# Nanobody mutations against Methanopyrus rubrerythrin

Target, rubrerythrin from Methanopyrus: MPGLEEHLERWFKNESEAVTVYRTLAGLAEEAGMSEVAETFRKIADEELRHAAIVARIAGKLSEDIRAEVERLAEREAQAAELRRNVIEEYGDEMSEDVRAYLISTAHDEERHTKMLRNLLKRLE

Starting nanobody, numbered sequentially along the chain: QVQLQESGGGLVQAGGSLRLSCAVSGSVSGIDSMGWYRQAPGKQREFVASIDNDGTTLYRDSVKGRFTISRDNAKNTVYLQMNSLKPEDTAVYYCNAIERSGSILSRVKSYWGQGTQVTVSS

Predicted structure:
């Protein structure tokens, strides 16, 4: 049903965005010393994560073939690292220090994730 | 407070080699990665290479295969081995350190050295 599929996509997007918002707000509240507020935001974020996972399963967004998913994710992580490096090279003189530091730091994360996933893939063979 | 001190710059003929060093002092426990940038006269500072605590490396395309970034954990020092140098590599080279908090917000902060001049004659 084209209409239902469109709704499932919207719901997945909305639930996924809510997870990010509530986890970020929880972090901000924790830094401000507002422990009770942070705990509430984390609890809501966990519920939104569960909603997003349910919709992803219903919409067929993830395969149960773990080996295939690990291979796909390893490629996506490697591409993400290269993209961040390319953006630094092409747009470096338009960047603030914070943006540049973010891109370098997270590009290293993506490269490390790539190695971790490739190692995991070897173990699944 | 993190302080960075570069050394190893100089004048070299095209095709030659130089090794830059960057010593880190102060509160080093939060440092997530270290790297090198360069700035030629009239140009913006550009990324050259970076290495994180786990040894993963990133390189600018134009230096890949010629430059090697490495570190010595015992000395809190990062090195840039520059081989097959070209006149276009002429610049002031700056050491950079990125401090990162471990929180979900992952706040980052950059520290810079004063720079060391590298001049490659044709």
């Amino acid at each position: 049903m084209p209409g239902l599929e469109e709704h499932l996509e919207r719901w997945f997007k909305n639930e996924s965005e809510a997870v990010t918002v509530y986890r970020t707000l929880a972090g901000l509240a924790e830094e401000a010393g507002m422990s009770e507020v942070a705990e509430t935001f984390r609890k809501i974020a966990d519920e939104e994560l569960r909603h997003a996972a349910i919709v992803a399963r219903i919409a067929g967004k993830l395969s149960e073939d773990i080996r295939a998913e690990v291979e796909r994710l390893a490629e996506r992580e490697a591409q993400a690292a290269e993209l961040r490096r390319n953006v630094i090279e092409e747009y470096g003189d338009e960047m603030s220090e914070d943006v540049r530091a973010y891109l370098i730091s997270t590009a290293h994360d993506e490269e490390r994730h790539t190695k971790m996933l490739r190692n995991l893939l070897k173990r699944l063979e | 407070q993190v302080q960075l001190q570069e050394s190893g710059g100089g004048l070299v003929q095209a095709g030659g080699s130089l090794r830059l060093s960057c010593a880190v002092s102060g509160s080093v426990s939060g440092i997530d990665s270290m790297g090198w940038y360069r700035q030629a006269p009239g140009k913006q500072r550009e990324f050259v290479a970076s290495i994180d605590n786990d040894g993963t490396t990133l390189y600018r395309d134009s230096v890949k295969g010629r430059f090697t970034i490495s570190r010595d954990n015992a000395k809190n020092t990062v090195y840039l081995q520059m081989n097959s140098l070209k006149p276009e590599d002429t610049a002031v080279y700056y050491c950079n350190a990125i401090e990162r908090s471990g929180s979900i917000l992952s706040r980052v902060k950059s520290y810079w050295g004063q720079g060391t001049q590298v001049t490659v004659s044709s």

All structures and binding outcomes here are a model's in silico predictions, not measurements.

Mutant 1. Tyrosine in place of Leu58, in the binder's CDR2, was computed to be strongly unfavorable relative to the starting design. The leucine had rested against the target's Ala107 and His108, whereas the mutant could not be placed on the target with confidence. A long aromatic side chain may have been too much for a space that suited a compact aliphatic one. The starting design remained the running best.

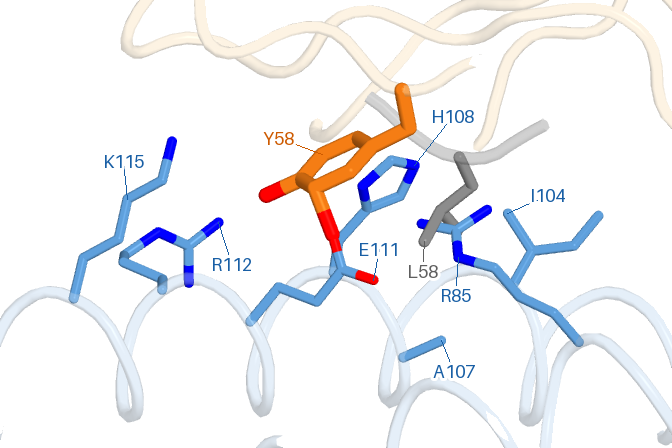
Tyrosine in place of Leu58 near the target's Ala107 and His108, with the old side chain gray, the new one orange and target residues blue. These views use one predicted model apiece and draw its polar contacts as dashes; the description keeps to bonds found in a majority of the models.

Mutant 2. With tryptophan in place of Thr57, also in CDR2, the design ranked about level with the running best. Both side chains only grazed the target's His108, which suggests that the extra bulk lay largely outside the interface. Elsewhere, the binder's Ser103 and Ser110 gained hydrogen bonds to the target's Glu31 and Glu97, respectively, without any net benefit. The mutation was not kept.

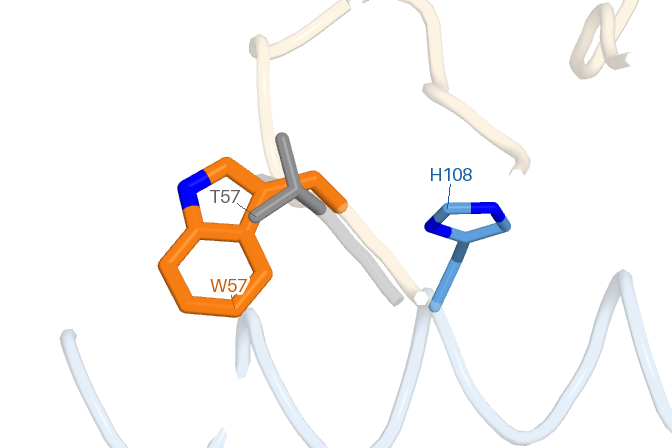
Tryptophan in place of Thr57, with the target's His108.

Mutant 3. Alanine in place of Ser50, in CDR2, ranked lower and was dropped. The serine had formed a hydrogen bond with the target's His108, while alanine, which lacks the hydroxyl, only brushed His108 and Ile104. The binder's Ser33 picked up a bond to that histidine, and its Trp112 met the target's Arg100, but these apparently did not compensate. The small polar group at position 50 seemed to matter.

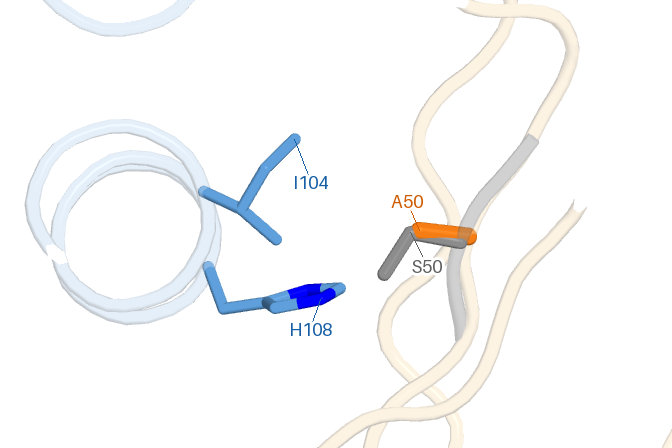
Alanine in place of Ser50, with the target's Ile104 and His108.

Mutant 4. Glutamine in place of Ser50, together with histidine in place of Arg107 in CDR3, was computed to be strongly unfavorable. The serine had bonded to the target's His108 and the arginine had formed a salt bridge with its Glu31. No reliable binding arrangement emerged for the mutant, so new contacts could not be read, and this pair alone could not show which mutation was responsible. Neither was kept.

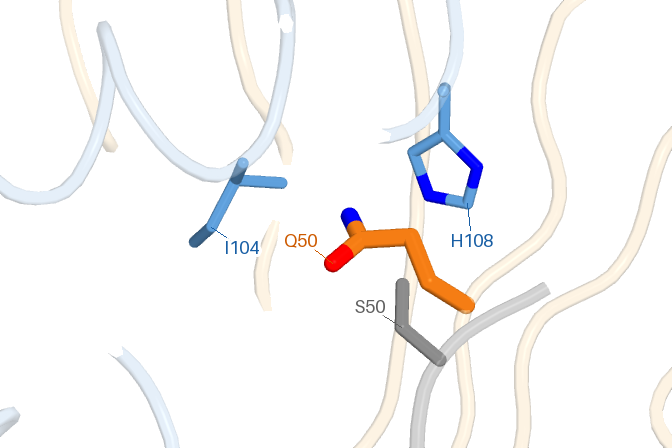
Glutamine in place of Ser50, with the target's Ile104 and His108.

Mutant 5. Isoleucine in place of Asp52, in CDR2, ranked far lower and was discarded. The aspartate had lain against the target's His108 and paired with its Arg112; with isoleucine, the model found no dependable placement. A branched, greasy side chain was plausibly a poor match for this polar spot. Because size, shape and charge all changed at once, the result did not show that the salt bridge itself was needed.

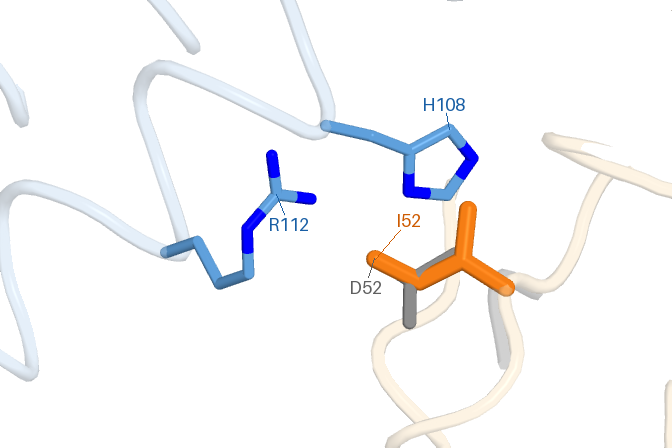
Isoleucine in place of Asp52, with the target's His108 and Arg112.

Mutant 6. In CDR3, threonine in place of Leu105 and serine in place of Arg107 were together computed to be about neutral. Threonine kept the leucine's contacts with the target's Thr24, Gly27 and Leu28, and its hydroxyl allowed a hydrogen bond to Glu31. Serine gave up the arginine's salt bridge to Glu31 and found no lasting partner, while the binder's Ser103 bonded to that glutamate. Hydrogen bonds may therefore have stood in for the charge pair. The running best was unchanged.

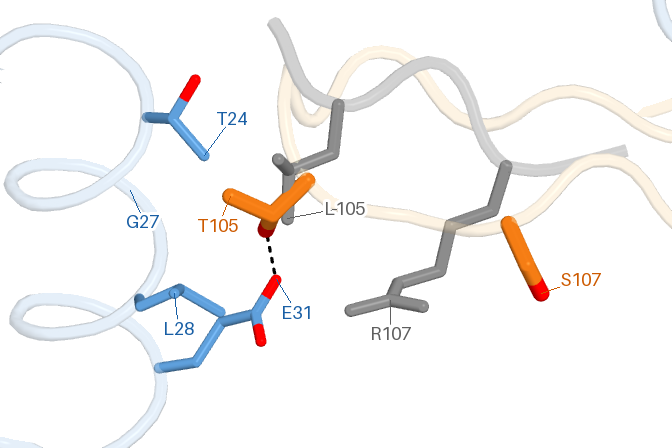
Threonine in place of Leu105 and serine in place of Arg107, with the target's Thr24, Gly27, Leu28 and Glu31.

Mutant 7. Glycine in place of Ser110, in CDR3, left the ranking essentially where it was. The serine had only skimmed the target's Glu97 and Ala101, and glycine just reached its Arg100, so removing the side chain seemingly cost little. The binder's Ile104 also settled against the target's Gly27. The mutation was not carried forward.

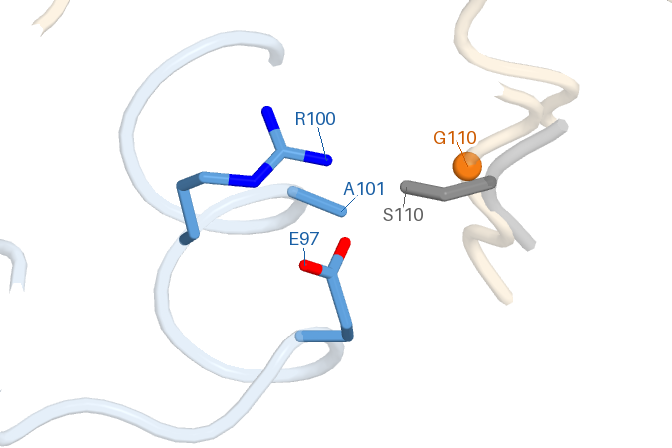
Glycine in place of Ser110, with the target's Glu97, Arg100 and Ala101.

Mutant 8. Tryptophan in place of Ser50, combined with tryptophan in place of Ile98 in CDR3, ranked far below the running best. The serine had bonded to the target's His108, and the isoleucine had made nonpolar contact with its Ala101 and Ile104. The mutant yielded no trustworthy complex. Crowding by the large rings was a reasonable inference, although their separate effects were unresolved, and both were dropped.

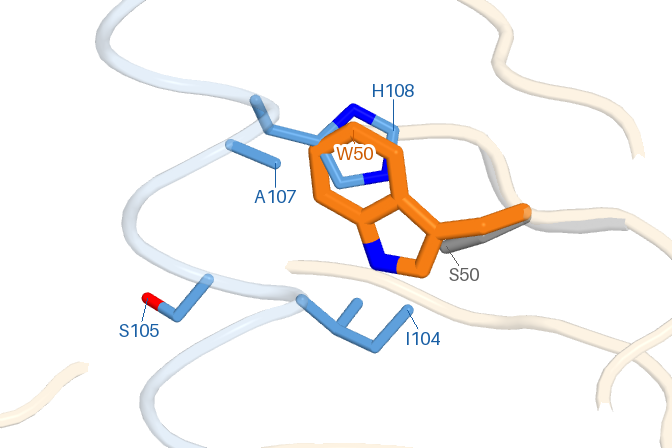
Tryptophan in place of Ser50, laid onto the earlier design's pose, with the target's Ile104, Ser105, Ala107 and His108.

Mutant 9. Serine in place of Asp52 in CDR2, with valine in place of Ile104 in CDR3, was computed to be favorable and became the running best. Serine stayed against the target's His108 but gave up the salt bridge to Arg112. Valine, like the isoleucine, lay only at the fringe of the target's Arg23 and Gly27. These contacts did not explain the gain, and neither mutation could be credited alone. Set beside mutant 5, the result suggested that position 52 could do without a charge if it stayed small and polar.

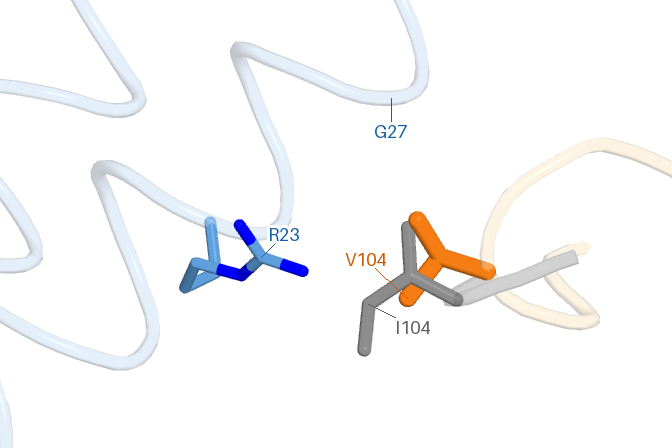
Valine in place of Ile104, with the target's Arg23 and Gly27.

Mutant 10. Phenylalanine in place of Val108, in CDR3, ranked higher. In the running best, valine had lain against only the target's Ala101, whereas the ring also reached Tyr102 and Ser105. Broader coverage of this helical surface probably outweighed the losses elsewhere: the binder's Arg100 no longer paired with the target's Asp109, and its Trp112 moved off the target's Glu97. Phe108 joined Ser52 and Val104 in the running best.

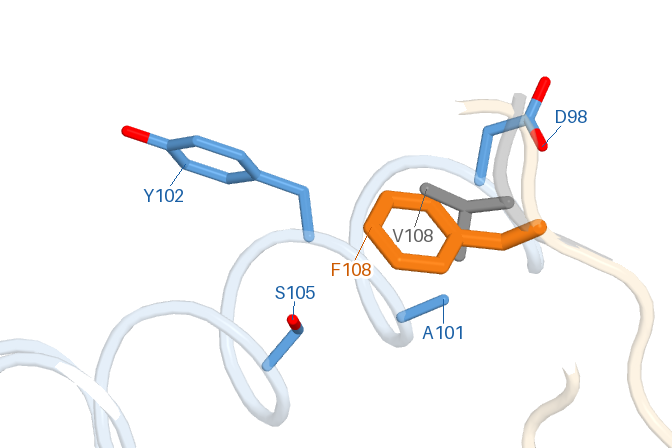
Phenylalanine in place of Val108, with the target's Asp98, Ala101, Tyr102 and Ser105.

Mutant 11. Isoleucine in place of Leu58, in CDR2, was computed to be roughly neutral. It retained contact with the target's His108 but exchanged Ala107 for Arg85. In the binder's framework, Arg60 and Asp61 lost their respective salt bridges to the target's Glu89 and Arg85, and Gln44 left the target's Asp93. Position 58 appeared to tolerate a different aliphatic shape of the same size, but leucine stayed.

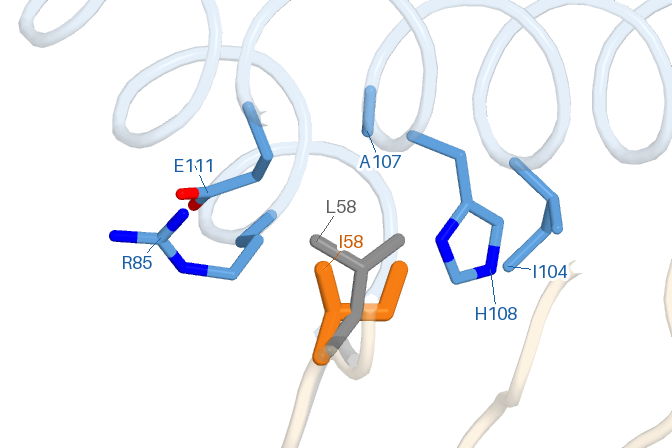
Isoleucine in place of Leu58, with the target's Arg85, Ala107 and His108.

Mutant 12. With leucine in place of Met34, in CDR1, the design ranked much the same. Neither residue had a persistent contact with the target, as would be expected of a side chain facing into the nanobody. The binder's Asn96 lost a hydrogen bond to the target's Arg100, and its Asp61 came near the similarly charged Glu82 of the target, with no evident cost. Methionine was retained.

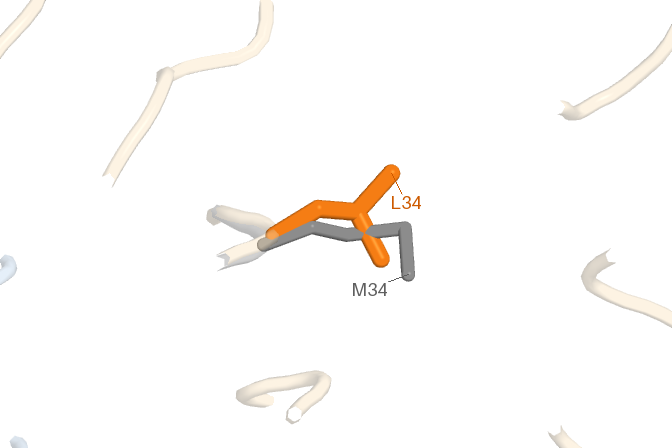
Leucine in place of Met34, with no target residue close enough to be drawn.

Mutant 13. Leucine in place of Ile98 and histidine in place of Ser110, both in CDR3, ranked on a par with the running best. Leucine preserved the nonpolar contact with the target's Ala101 and Ile104. Ser110 by now bonded to the target's Glu97 and Arg100; histidine bonded to the side chain and backbone of Glu97 and leaned on Glu97, Arg100 and Ala101. However, the binder's Tyr37 and Asn96 lost their bonds to that arginine, and its Arg60 lost a salt bridge to the target's Glu89. Gains and losses may have cancelled, and neither mutation was kept.

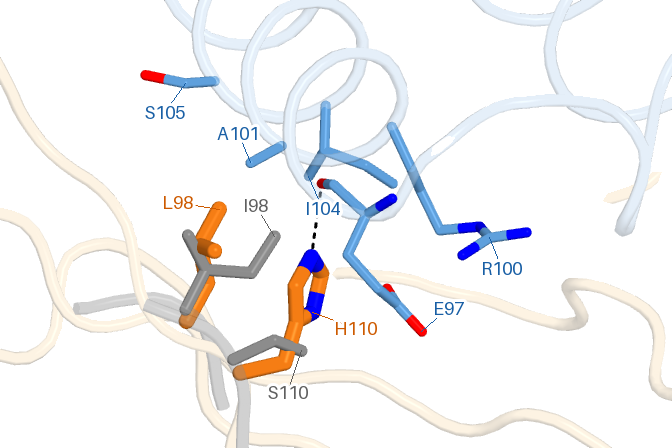
Histidine in place of Ser110 and leucine in place of Ile98, with the target's Glu97, Arg100, Ala101 and Ile104.

Mutant 14. Glutamine in place of the binder's Arg100, in CDR3, was computed to make little difference. The arginine had already lost its salt bridge in mutant 10, and both it and glutamine made only glancing contact with the target's Ser105. Its charge thus seemed to contribute little here. The binder's Gln44 also slipped off the target's Asp93, and the running best stood.

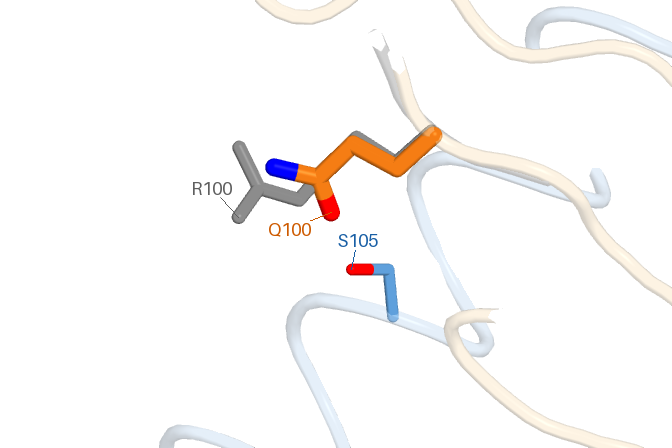
Glutamine in place of the binder's Arg100, with the target's Ser105.

Mutant 15. Phenylalanine in place of Leu105, in CDR3, was computed to be favorable. Both residues lay against the target's Leu28, so the visible differences were mainly in their neighbors. The binder's Val104 now also met Leu28 and formed a backbone hydrogen bond with the target's Glu31, to which the binder's Ser103 bonded too. The binder's Arg107 lost its salt bridge to Glu31, and its Gln44 left the target's Asp93. The ring may have seated the loop more snugly on this helix. This mutant became the running best.

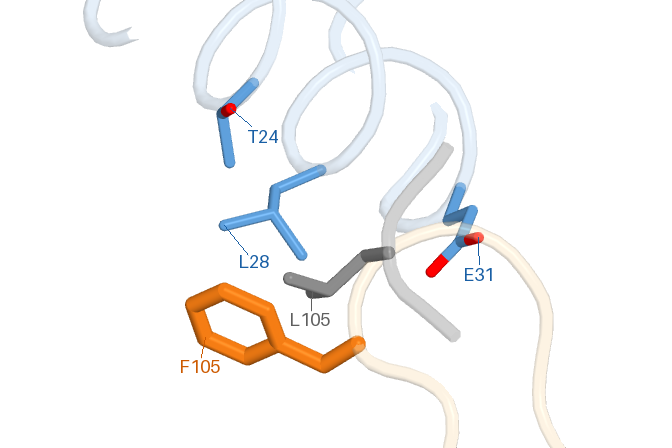
Phenylalanine in place of Leu105, with the target's Thr24, Leu28 and Glu31.

Mutant 16. Glutamine in place of Ser50, this time alone, ranked lower and was not kept. It maintained the serine's contact with the target's Ile104 but lost the hydrogen bond to His108. The binder's Phe47 also came away from that isoleucine, and its Phe108 from the target's Tyr102. Polarity alone was apparently insufficient: the longer side chain probably missed the histidine and disturbed the surrounding fit.

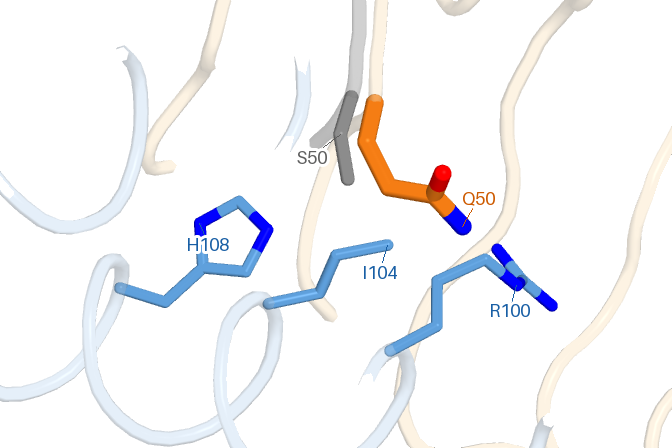
Glutamine in place of Ser50, with the target's Arg100, Ile104 and His108.

Mutant 17. Tryptophan in place of Ser50, also on its own, was computed to be strongly unfavorable and was discarded. Where serine had fitted against the target's Ile104 and bonded to His108, the mutant gave no credible docked arrangement. This mutation could therefore have been enough to account for mutant 8. With the alanine and glutamine results, it pointed to a tight site that favored a short hydrogen-bonding side chain.

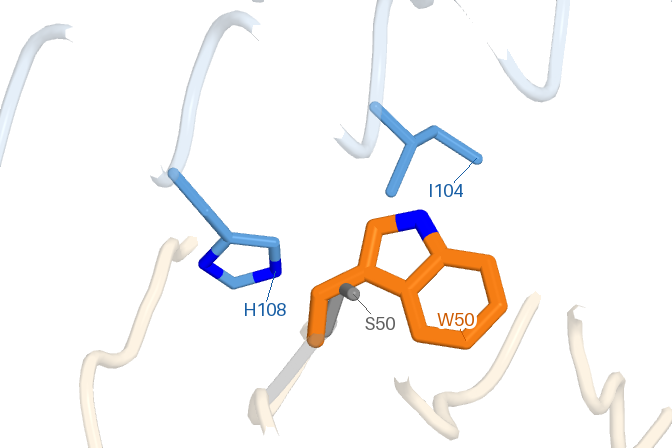
Tryptophan in place of Ser50, with the target's Ile104 and His108.

Mutant 18. Tyrosine in place of Leu58 in CDR2, with asparagine in place of Ser110 in CDR3, ranked far lower. Asparagine kept the serine's hydrogen bonds to the target's Glu97 and Arg100. Tyrosine stayed on the target's Ala107 and Glu111 but left His108, reaching instead to Arg85 and bonding to the backbone of Ala81 and Arg85. Nearby, the binder's Thr56 lost a hydrogen bond to His108 and its contact with the target's Arg112. Given mutant 1, tyrosine was the likelier cause, perhaps by displacing CDR2, though it was not isolated here. Neither mutation was kept.

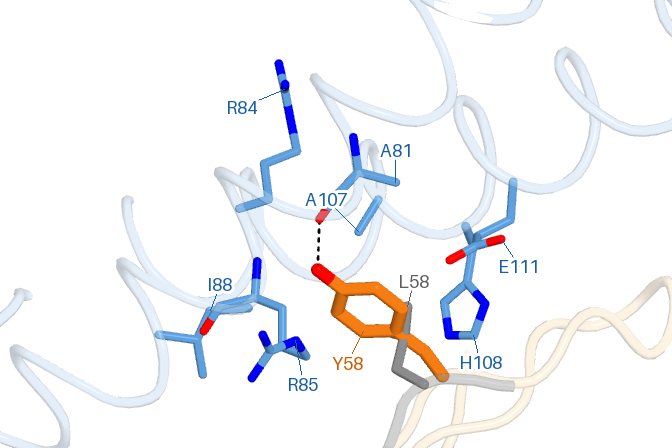
Tyrosine in place of Leu58, with the target's Ala81, Arg85, Ala107, His108 and Glu111.

The overall best design was mutant 15, carrying Ser52, Val104, Phe105 and Phe108. It ranked far higher than the starting design, and its interface was predicted with confidence.

Final nanobody: QVQLQESGGGLVQAGGSLRLSCAVSGSVSGIDSMGWYRQAPGKQREFVASISNDGTTLYRDSVKGRFTISRDNAKNTVYLQMNSLKPEDTAVYYCNAIERSGSVFSRFKSYWGQGTQVTVSS

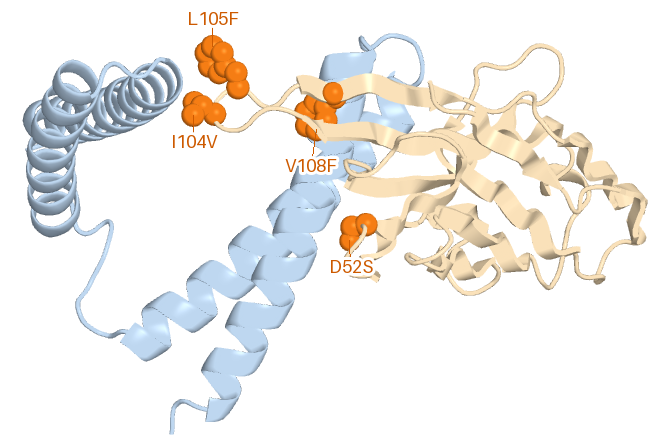
The whole final complex, with the target pale blue, the binder pale orange and the side chains that differ from the start as orange spheres.

The predictions favored a close, compact fit of CDR2 around the target's His108. On the binder, that meant serine at 50 to bond with the histidine, a small polar residue at 52, and leucine or isoleucine at 58. Thr56 and Asp54, never varied, completed this patch by engaging the target's His108 and Arg112. The changes to avoid were alanine, glutamine or tryptophan at 50, isoleucine at 52 and tyrosine at 58.

In CDR3, the predictions favored aromatic rings on the target's helical surfaces: phenylalanine at 108 over Ala101, Tyr102 and Ser105, and phenylalanine at 105 against Leu28, with the neighboring loop residues hydrogen bonding to Glu31. An aliphatic residue at binder position 98 covered the target's Ala101 and Ile104, while the unvaried framework residues Phe47 and Tyr37 met its Ile104 and Arg100, respectively. Binder positions 34, 57, 100 and 110 offered no gain from the replacements tried. Salt bridges from binder positions 52, 100 and 107 were each lost in a step that ranked higher, so the predictions favored good fit and well-placed hydrogen bonds over preserving every charge pair.